The binder covers a helical surface of the target, a sigma-70 factor of the Sigma-E family from Kineococcus aurantiacus, where nonpolar side chains lie among charged ones, many of them arginines. The binder is a 65-residue minibinder that meets this surface mainly through its second and third helices.

Target sequence (possibly a single domain of the protein): MAWKGPQLMRLAQMLLRDEHQAQDVVQDVLAACVAKWSRIQALEDPSAYLNRMLVNAVSTSRRRPWRREHTADPADLPEQTLGDPAGPHAERARMLALLQRLPDKQRMAVVLRIYEDLPDAEIADLMNCSMVTVRSNVHRGLATLRRLLAEEDPHRA

Starting binder: DDDDLRRLARIRRRIRNARDFREFFLVAAEAAELEFHSHDHDEAFRHVFEVARAKFGVLMHELIN

Folding the sequences together gives this model.
């Protein structure tokens, strides 16, 4: 069970802007799995089931406006302006920041198609939309990323 | 059609050779634009995005390590 936590956490981080929210959603999914663990282990693809639980939980949590939490909302803090290290952490943070600039539906479609091995029909079911809408959101999401990358010249220090 | 398949083969190669997320997303966006405007070659596009998923995993693993 613990070996699934890092995989779920990576997915949650790409889908959600708030690190604490990502941790909470992952913990909720893992807790919900405890009572039915033997049934989940008997499935043909337990990882796919857990990913579906995570995506559903993310969709539910996005309806709450917790972004205005005043005590622990450093999202607008300029911590990265204090340093600009060119290491792996900076590249990961830049990738996550780019994904987080996408509208929620576009981000979910891009992440599910690129990071997870989910067919479009399953993505459509998870997002409660048509397969045509999934392809449209992937197209628009990647086009937006392309535009943002053109604006963020790598020569910028 | 033959030109489309050749272009998709080049896109797959460019995805495999992407060195960072910037290069990766630029090529993935090109593939998605072609897919959105195409009603043919569904299997070839599925293959492109299979390669993309594999490459994204490699890039993500490098960032964790």
């Amino acid at each position: 069970m613990a070996w699934k936590g890092p995989q779920l956490m990576r997915l949650a981080q790409m889908l959600l802007r708030d690190e604490h929210q990502a941790q909470d959603v992952v913990q909720d999914v893992l807790a919900a799995c405890v009572a039915k663990w033997s049934r989940i282990q008997a499935l043909e693809d337990p990882s796919a089931y857990l990913n579906r639980m995570l995506v559903n939980a993310v969709s539910t949590s996005r309806r709450r406006p917790w972004r205005r939490e005043h005590t622990a909302d450093p999202a607008d803090l300029p911590e990265q302006t204090l340093g600009d290290p060119a290491g792996p952490h900076a590249e990961r943070a830049r990738m996550l920041a780019l994904l987080q600039r996408l509208p929620d539906k576009q981000r979910m479609a891009v992440v599910l198609r690129i990071y997870e091995d989910l067919p479009d029909a399953e993505i459509a079911d998870l997002m409660n939309c048509s397969m045509v809408t999934v392809r449209s959101n992937v197209h628009r999401g990647l086009a937006t990323l392309r535009r943002l990358l053109a604006e963020e010249d790598p020569h910028r220090a | 059609d033959d030109d489309d398949l050749r272009r998709l083969a080049r896109i797959r190669r460019r995805i495999r050779n992407a060195r960072d997320f910037r290069e990766f997303f630029l090529v993935a966006a090109e593939a998605a634009e072609l897919e959105f405007h195409s009603h043919d070659h569904d299997e070839a596009f599925r293959h492109v995005f299979e390669v993309a998923r594999a490459k994204f995993g490699v890039l993500m693993h490098e960032l964790i390590n």

All structures here are models, and the verdict on whether a mutation strengthens, weakens or maintains binding comes from computation rather than measurement. Mutations are always in the binder, and the residues they contact belong to the target. Each mutant is built on and compared with the parent sequence, meaning the best design up to that point.

## Mutant 1: positions 25, 52 and 56

Relative to the starting binder, Phe25Ala/Ala52Lys/Phe56Leu sharply lowers predicted affinity. Phe25, on helix 2, packs against the target's Met95, Leu142 and Leu145, whereas alanine only grazes Leu149. On helix 3, Phe56 reaches Met14, Met95, Ile114 and Tyr115, but leucine keeps just Ile114, and Lys52 finds no steady partner. The binder shifts, plausibly because so much nonpolar bulk is gone.

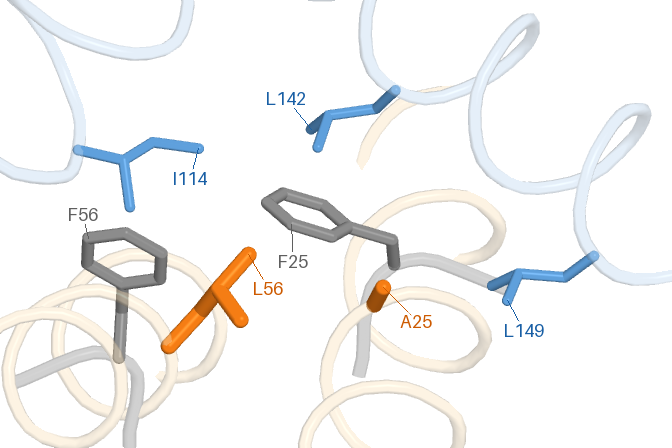
Phe56Leu and Phe25Ala near Ile114, Leu142 and Leu149, with the old binder overlaid on the new pose (old side chains gray, new ones orange, target residues blue). Only one of the repeated predictions is pictured each time, with dashes for its possible hydrogen bonds; the text counts only contacts that most of the models share.

## Mutant 2: positions 21 and 30

For Phe21Trp/Glu30Asp, the predicted consequence is a gain in binding. Both sit on helix 2. Like phenylalanine, Trp21 hydrogen-bonds to the target's Glu91 and lies against Met95, but its larger ring also covers Arg94, Leu98 and Leu149. Asp30 forms a salt bridge with Arg146, where glutamate had no lasting contact, and the binder's Arg22 now pairs with Glu91 and Glu152. Either mutation could be responsible, and both enter the parent sequence.

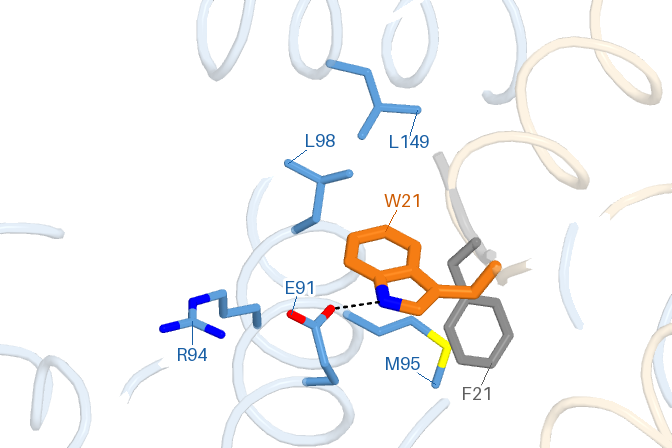
Phe21Trp beside the target's Glu91, Arg94, Met95, Leu98 and Leu149.

## Mutant 3: positions 56 and 63

The Phe56Val/Leu63Gln variant is expected to bind far less tightly than the parent sequence. Of the aromatic ring's partners, Val56 retains only the target's Tyr115. Further along helix 3, Leu63 rests against Glu91 and Arg92, while glutamine settles nowhere. This helix probably needs the nonpolar surface that the mutations remove.

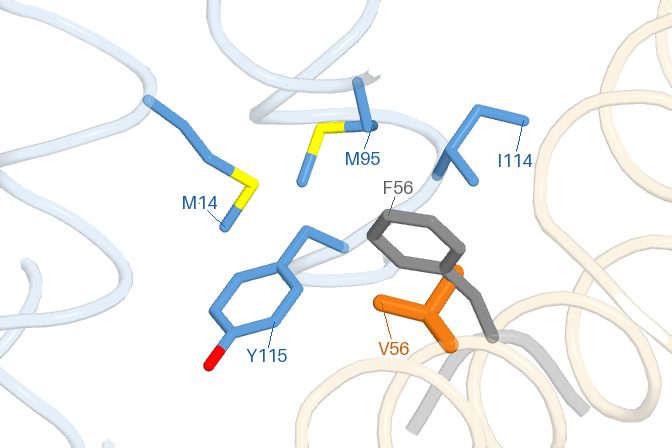
Phe56Val with the target's Met14, Met95, Ile114 and Tyr115.

## Mutant 4: positions 25 and 35

When it comes to Phe25Met/Glu35Leu, predicted binding gets much worse. The complex cannot be modelled reliably, so only the old contacts offer clues. Phe25 lies on a nonpolar patch, while Glu35, also on helix 2, forms salt bridges with the target's Arg113 and Arg135. Methionine remains greasy, but leucine cannot pair with arginine, making it the likelier culprit.

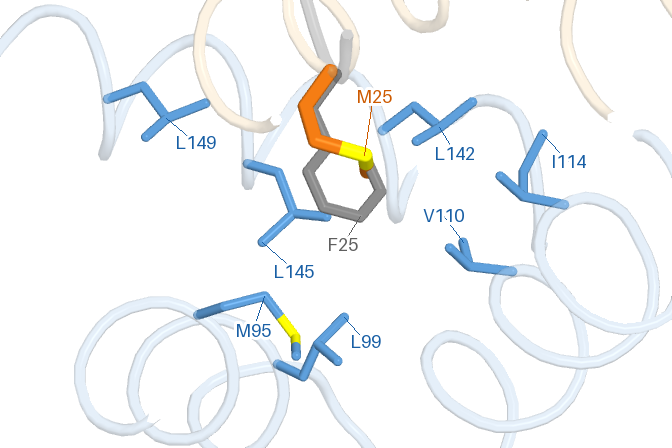
Phe25Met among target residues including Met95, Leu142 and Leu145.

## Mutant 5: positions 29 and 64

The calculations indicate that Ala29Leu/Ile64Tyr strongly disfavors complex formation. No trustworthy pose emerges. In the parent sequence, Ala29 on helix 2 sits against the target's Leu142 and Arg146, and Ile64 at the end of helix 3 touches Arg10. Both replacements are larger, so crowding at either site is possible.

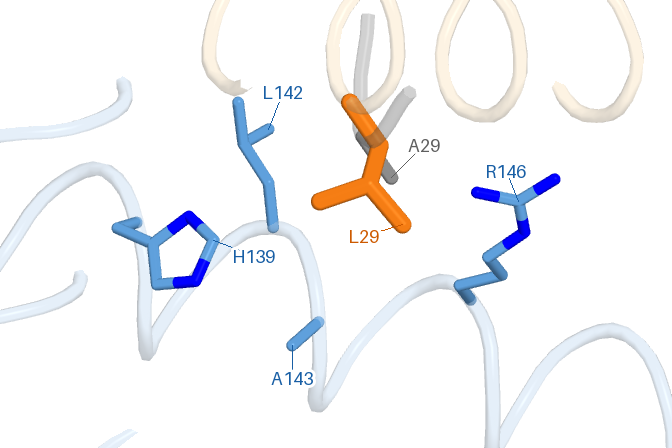
Ala29Leu near the target's His139, Leu142, Ala143 and Arg146.

## Mutant 6: positions 21, 26 and 33

Against the parent sequence, Trp21Lys/Leu26Gln/Glu33Thr greatly lowers predicted affinity. Lys21 gains a salt bridge with the target's Glu91, but gives up Leu98 and Leu149 and puts a positive charge near Arg94. Gln26 also loses Leu149, and Thr33 trades the Arg146 salt bridge for a hydrogen bond to His139. The new polar contacts apparently cannot repay what helix 2 loses.

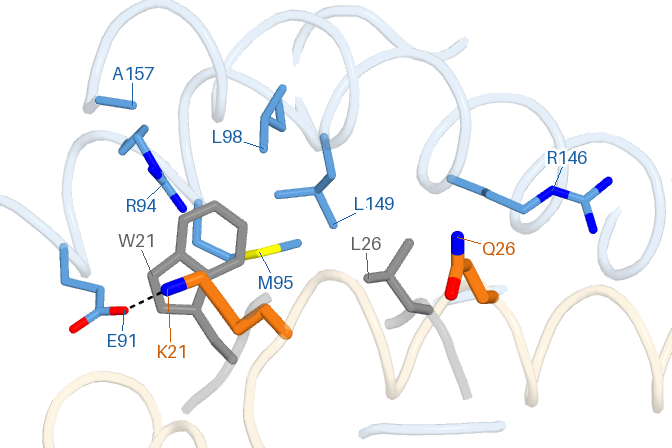
Trp21Lys and Leu26Gln with target residues including Glu91, Arg94, Arg146 and Leu149.

## Mutant 7: positions 30 and 32

With Asp30Met/Ala32Val, the computed effect on binding is a large loss. Val32 presses on the target's Val138, His139 and Leu142, which alanine only brushes. However, Met30 cannot replace the salt bridge to Arg146, and the binder's Glu33 loses its own bridge to that arginine. Lost charge pairing may be the cause, or valine may wedge helix 2 away.

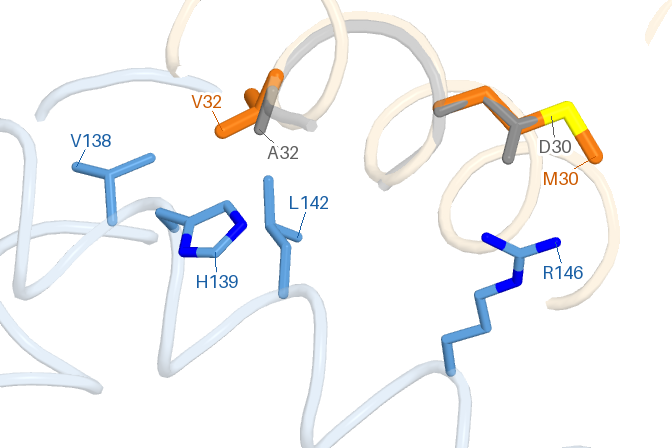
Ala32Val and Asp30Met facing the target's Val138, His139, Leu142 and Arg146.

## Mutant 8: positions 36, 56 and 60

Phe36Ser/Phe56Ile/Met60Phe is predicted to bind much more weakly than the parent sequence. Ser36 on helix 2 keeps the target's His139 but loses Ser136, and Ile56 hardly reaches Ile114. Phe60 extends beyond methionine's contact with Met95 to Ile114 and Tyr115. An aromatic ring one turn along helix 3 thus does not make up for the other changes, at least in this combination.

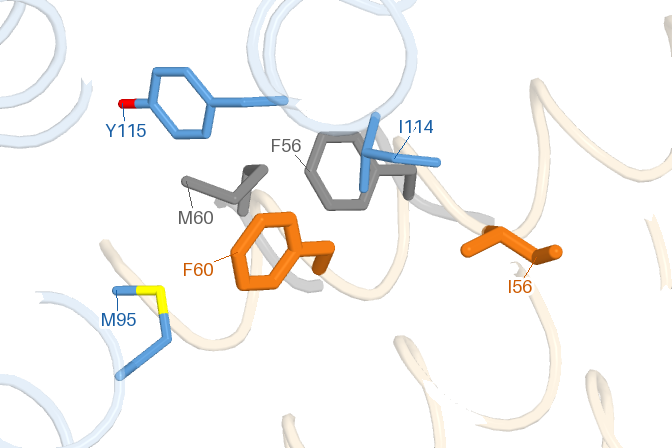
Met60Phe and Phe56Ile by the target's Met95, Ile114 and Tyr115, with the old binder superposed on the new pose.

## Mutant 9: positions 32, 35 and 60

As for Ala32Ser/Glu35Asp/Met60Gln, modelled binding gets far worse. Ser32 adds a backbone hydrogen bond with the target's His139. Asp35 keeps its charge yet loses the salt bridges to Arg113 and Arg135, suggesting that it is too short. Gln60 leaves Met95 for Tyr115, and the binder's Phe56 slips off Met14 and Met95, so both helices give up contacts.

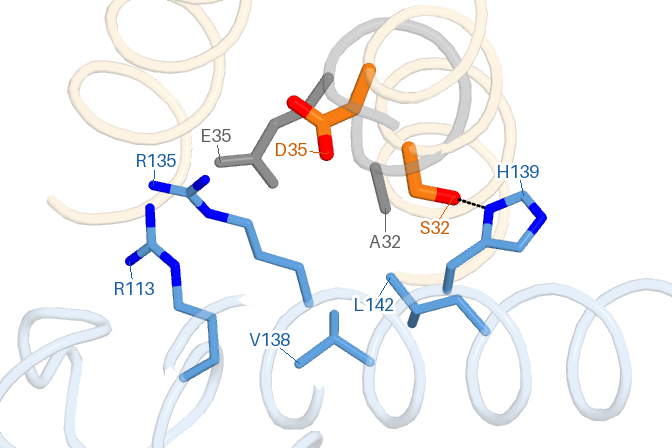
Glu35Asp and Ala32Ser near the target's Arg113, Arg135 and His139.

## Mutant 10: positions 25, 29 and 64

By calculation, Phe25Tyr/Ala29Asp/Ile64Thr heavily disfavors the complex. Tyr25 keeps the target's Met95 and Leu145 but not Leu142, and Thr64 moves from Arg10 to Arg92. Asp29 gains a salt bridge with Arg146 and a hydrogen bond to the Ala143 backbone, while the binder's Glu33 loses its bridge to Arg146. Burying polar groups beside leucines may cost more than those bonds return.

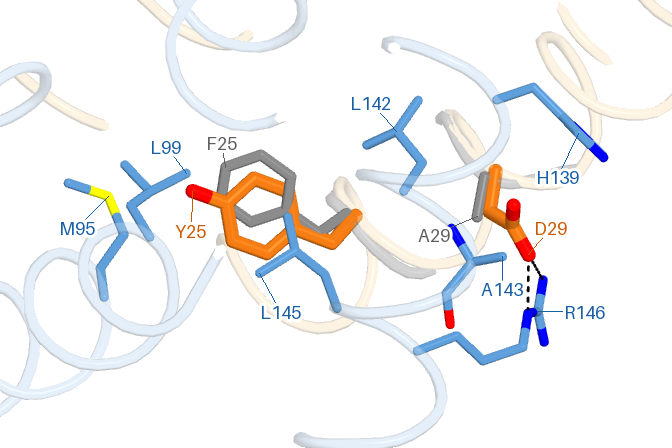
Phe25Tyr and Ala29Asp with target residues including Met95, Leu142, Ala143 and Arg146.

## Mutant 11: positions 25, 36 and 53

Compared with the parent sequence, Phe25Ile/Phe36Asp/Arg53Leu raises predicted affinity. Ile25 leaves the target's Met95 and Leu142, keeps Leu145 and adds Leu149. Asp36 replaces ring packing with a salt bridge to Arg135 and a hydrogen bond to His139. On helix 3, Arg53 lies along the stretch from Ile114 to Asp117, whereas leucine rests on Arg113 and Ile114.

The binder shifts, bringing its Phe49 onto His139 and Leu142. Adding an acid and removing a base should suit this arginine-rich region, though no single mutation can take the credit. All three join the parent sequence.

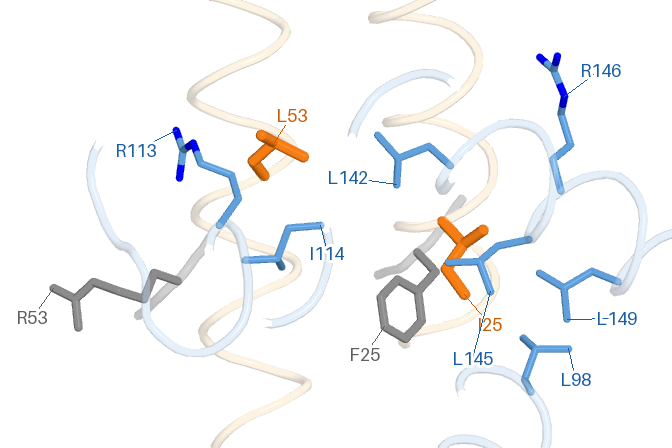
Phe25Ile and Arg53Leu with target residues including Arg113, Ile114, Leu145 and Leu149.

## Mutant 12: positions 34, 54 and 63

The predicted result of Leu34Ala/Ala54Arg/Leu63Val is no real difference in binding. Neither residue at position 34 holds a contact, and Val63 keeps leucine's partners, the target's Glu91, Arg92 and Met95. Arg54 adds a salt bridge from helix 3 to Asp117, with no net benefit. A smaller nonpolar side chain seems adequate at 63, but the parent sequence stays unchanged.

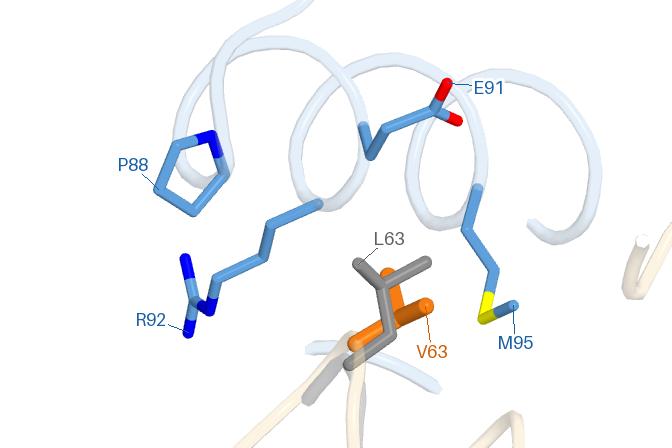
Leu63Val against the target's Pro88, Glu91, Arg92 and Met95.

## Mutant 13: positions 32, 56 and 64

Ala32Tyr/Phe56Glu/Ile64Tyr is expected to bind far less well than the parent sequence. The model yields no dependable placement. In the parent sequence, Ala32 touches the target's His139, Phe56 touches Ile114, and Ile64 now nestles among Arg10, Met14, Met95, Leu96 and Tyr115. Either tyrosine could be too bulky, and glutamate puts a charge where a nonpolar contact was.

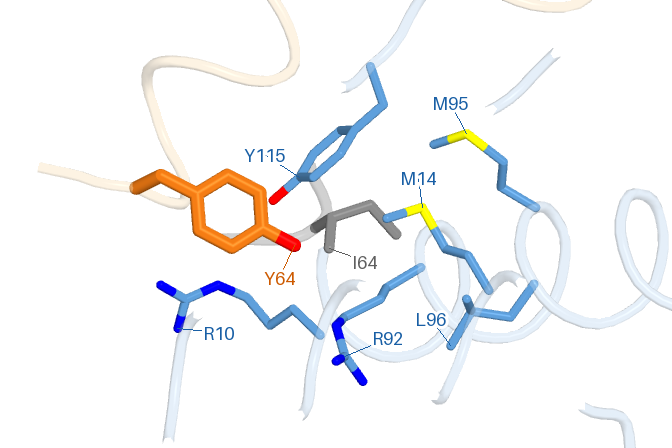
Ile64Tyr near the target's Arg10, Met14, Met95, Leu96 and Tyr115, with the variant overlaid on the parent pose.

## Mutant 14: positions 17, 25 and 65

With Asn17Glu/Ile25Met/Asn65Asp, predicted binding stays about where it was. Position 17, on helix 1, has no steady contact either way. Met25 keeps the target's Leu145 and Leu149 and adds Arg146. Terminal Asp65 turns a hydrogen bond with Arg10 into a salt bridge and still bonds to Tyr115. Tolerance of methionine here adds suspicion to Glu35Leu in mutant 4, although the parent sequence differs. Nothing is carried forward.

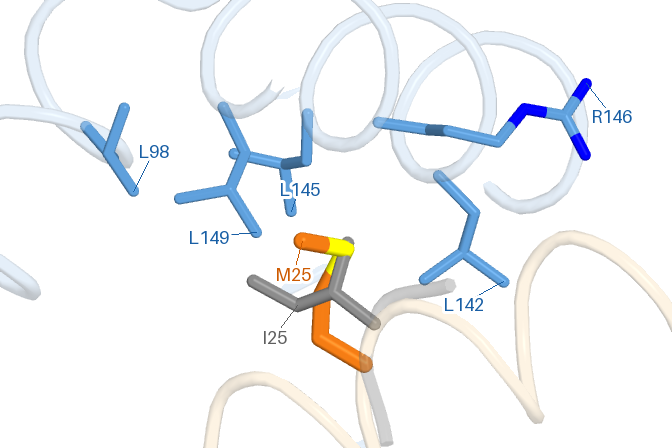
Ile25Met beside target residues including Leu145, Arg146 and Leu149.

## Mutant 15: positions 26 and 37

The calculations find Leu26Val/His37Gln roughly neutral toward complex formation. Val26 still touches the target's Arg146 but no longer reaches Leu149, and position 37, also on helix 2, makes no lasting contact before or after. That Leu149 contact therefore looks dispensable, perhaps because the binder's Ile25 covers the same residue. The parent sequence is retained.

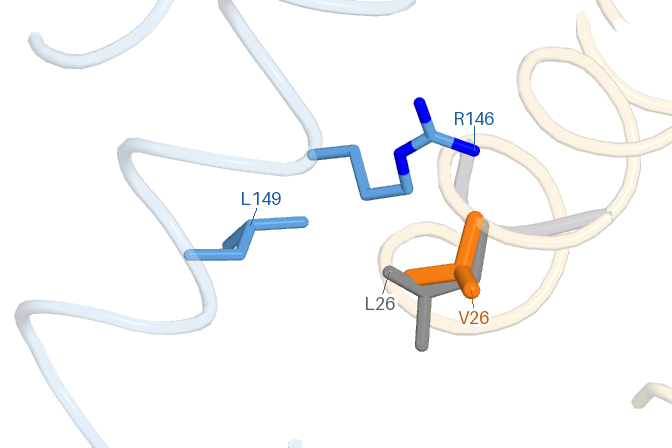
Leu26Val next to the target's Arg146 and Leu149.

## Mutant 16: positions 29 and 65

Taking the parent sequence as baseline, Ala29Arg/Asn65Gln steeply lowers predicted affinity. No credible pose is found. Ala29 lies against the target's Leu142 and Arg146, so arginine would plausibly bring both crowding and charge repulsion. Gln65 is the milder change, though it might disturb asparagine's hydrogen bonds with Arg10 and Tyr115.

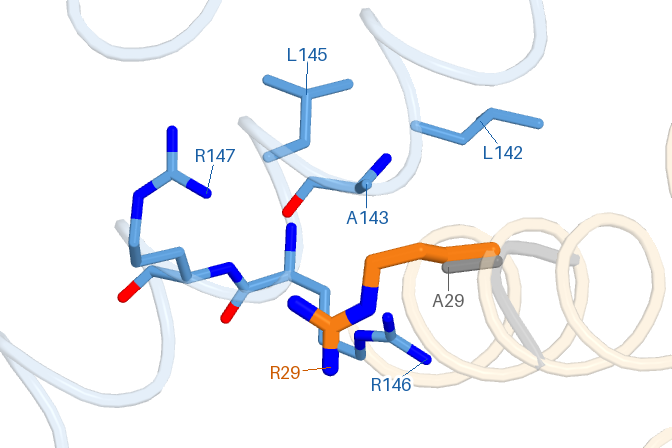
Ala29Arg near the target's Leu142, Arg146 and Arg147, with the variant superposed on the parent pose.

## Mutant 17: positions 29, 36 and 64

For Ala29Thr/Asp36Ser/Ile64Glu, the modelled consequence is a large loss of binding. Thr29 keeps alanine's contacts and hydrogen-bonds to the target's Leu142 backbone, but Ser36 gives up the bonds to Arg135 and His139. Glu64 forms salt bridges with Arg10 and Arg92 while abandoning Met14, Met95, Leu96 and Tyr115, and the binder's Asn65 loses its hydrogen bonds. Charge pairing seems a poor substitute for filling that pocket.

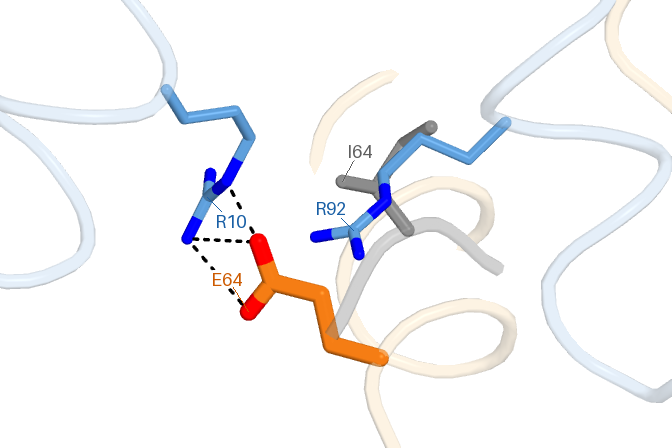
Ile64Glu with the target's Arg10 and Arg92, showing the old binder overlaid on the new pose.

## Mutant 18: positions 29, 46 and 64

The Ala29Pro/Arg46Gln/Ile64Asn variant is predicted to bind less tightly than the parent sequence. Pro29 still touches the target's Leu142 and Arg146, though proline can distort a helix. Gln46 removes a positive charge on helix 3 near Arg135. Asn64 hydrogen-bonds to Arg10, Arg92 and Tyr115 but leaves Met14, Met95 and Leu96. Lost packing or helix strain probably outweighs any relief from repulsion.

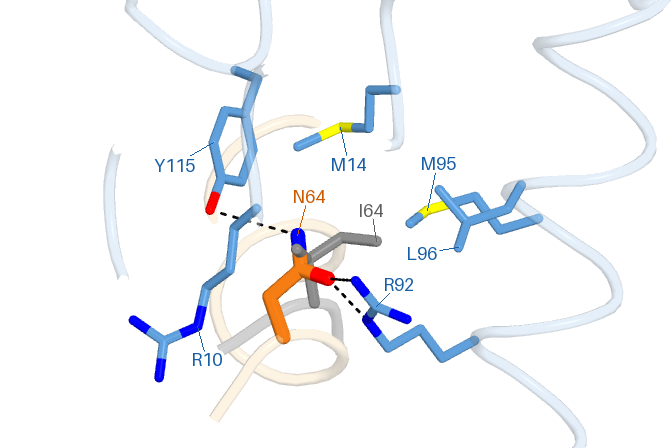
Ile64Asn among the target's Arg10, Met14, Arg92, Met95, Leu96 and Tyr115.

## Mutant 19: positions 60 and 61

When it comes to Met60Leu/His61Gln, computed binding is essentially unchanged. Leu60 keeps the target's Met95 and Tyr115 but drops Ile114, while the binder's Phe56 picks up Met95. Gln61 rests on Tyr115 as histidine does, adding a hydrogen bond to its backbone. These helix 3 swaps appear to preserve the packing, and neither is adopted.

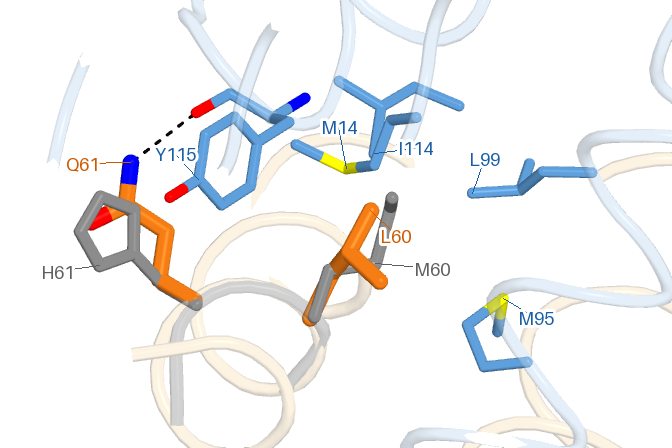
Met60Leu and His61Gln near the target's Met95, Ile114 and Tyr115.

## The best design and what the target wants

The best design is mutant 11, which carries Phe21Trp/Phe25Ile/Glu30Asp/Phe36Asp/Arg53Leu. Its interface is modelled with confidence, and it is predicted to bind far better than the starting binder.

Final binder: DDDDLRRLARIRRRIRNARDWREFILVAADAAELEDHSHDHDEAFRHVFEVALAKFGVLMHELIN

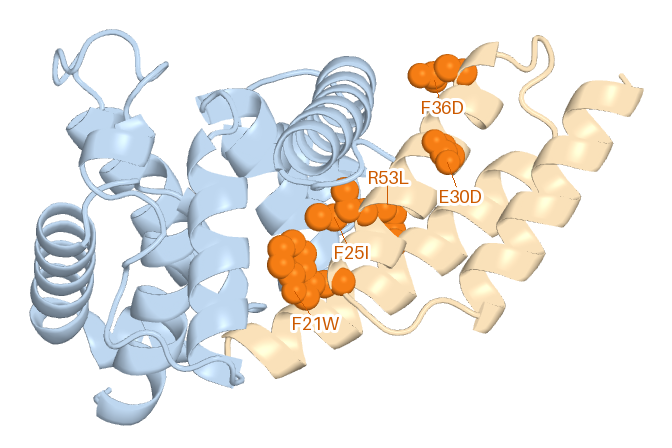
The whole final complex, with the target pale blue, the binder pale orange and side chains that differ from the start shown as orange spheres.

Every mutant combines mutations, so preferences at single positions are inferences. On binder helix 2, the predictions favor tryptophan at 21, over the target's Arg94, Met95 and Leu98, and isoleucine or methionine at 25, against Leu145 and Leu149. They also favor acids facing arginines: Asp30 and Glu33 toward Arg146, and Glu35 and Asp36 toward Arg135. Alanine is the safest choice at 29 and 32, although every change at 29 comes with one at 64 or 65.

On helix 3, the predictions favor nonpolar side chains along the target's Met95, Ile114 and Tyr115: Leu53, Phe56, methionine or leucine at 60, leucine or valine at 63, and Ile64 in the pocket by Met14 and Leu96. Phe49 covers Leu142, and asparagine or aspartate at 65 meets Arg10.

The changes to avoid, according to the models, are enlarging the close-set alanines, shrinking Phe56, removing the acids or shortening Glu35, and trading nonpolar packing at 21, 60, 63 or 64 for polar groups, even when these form a new salt bridge or hydrogen bond.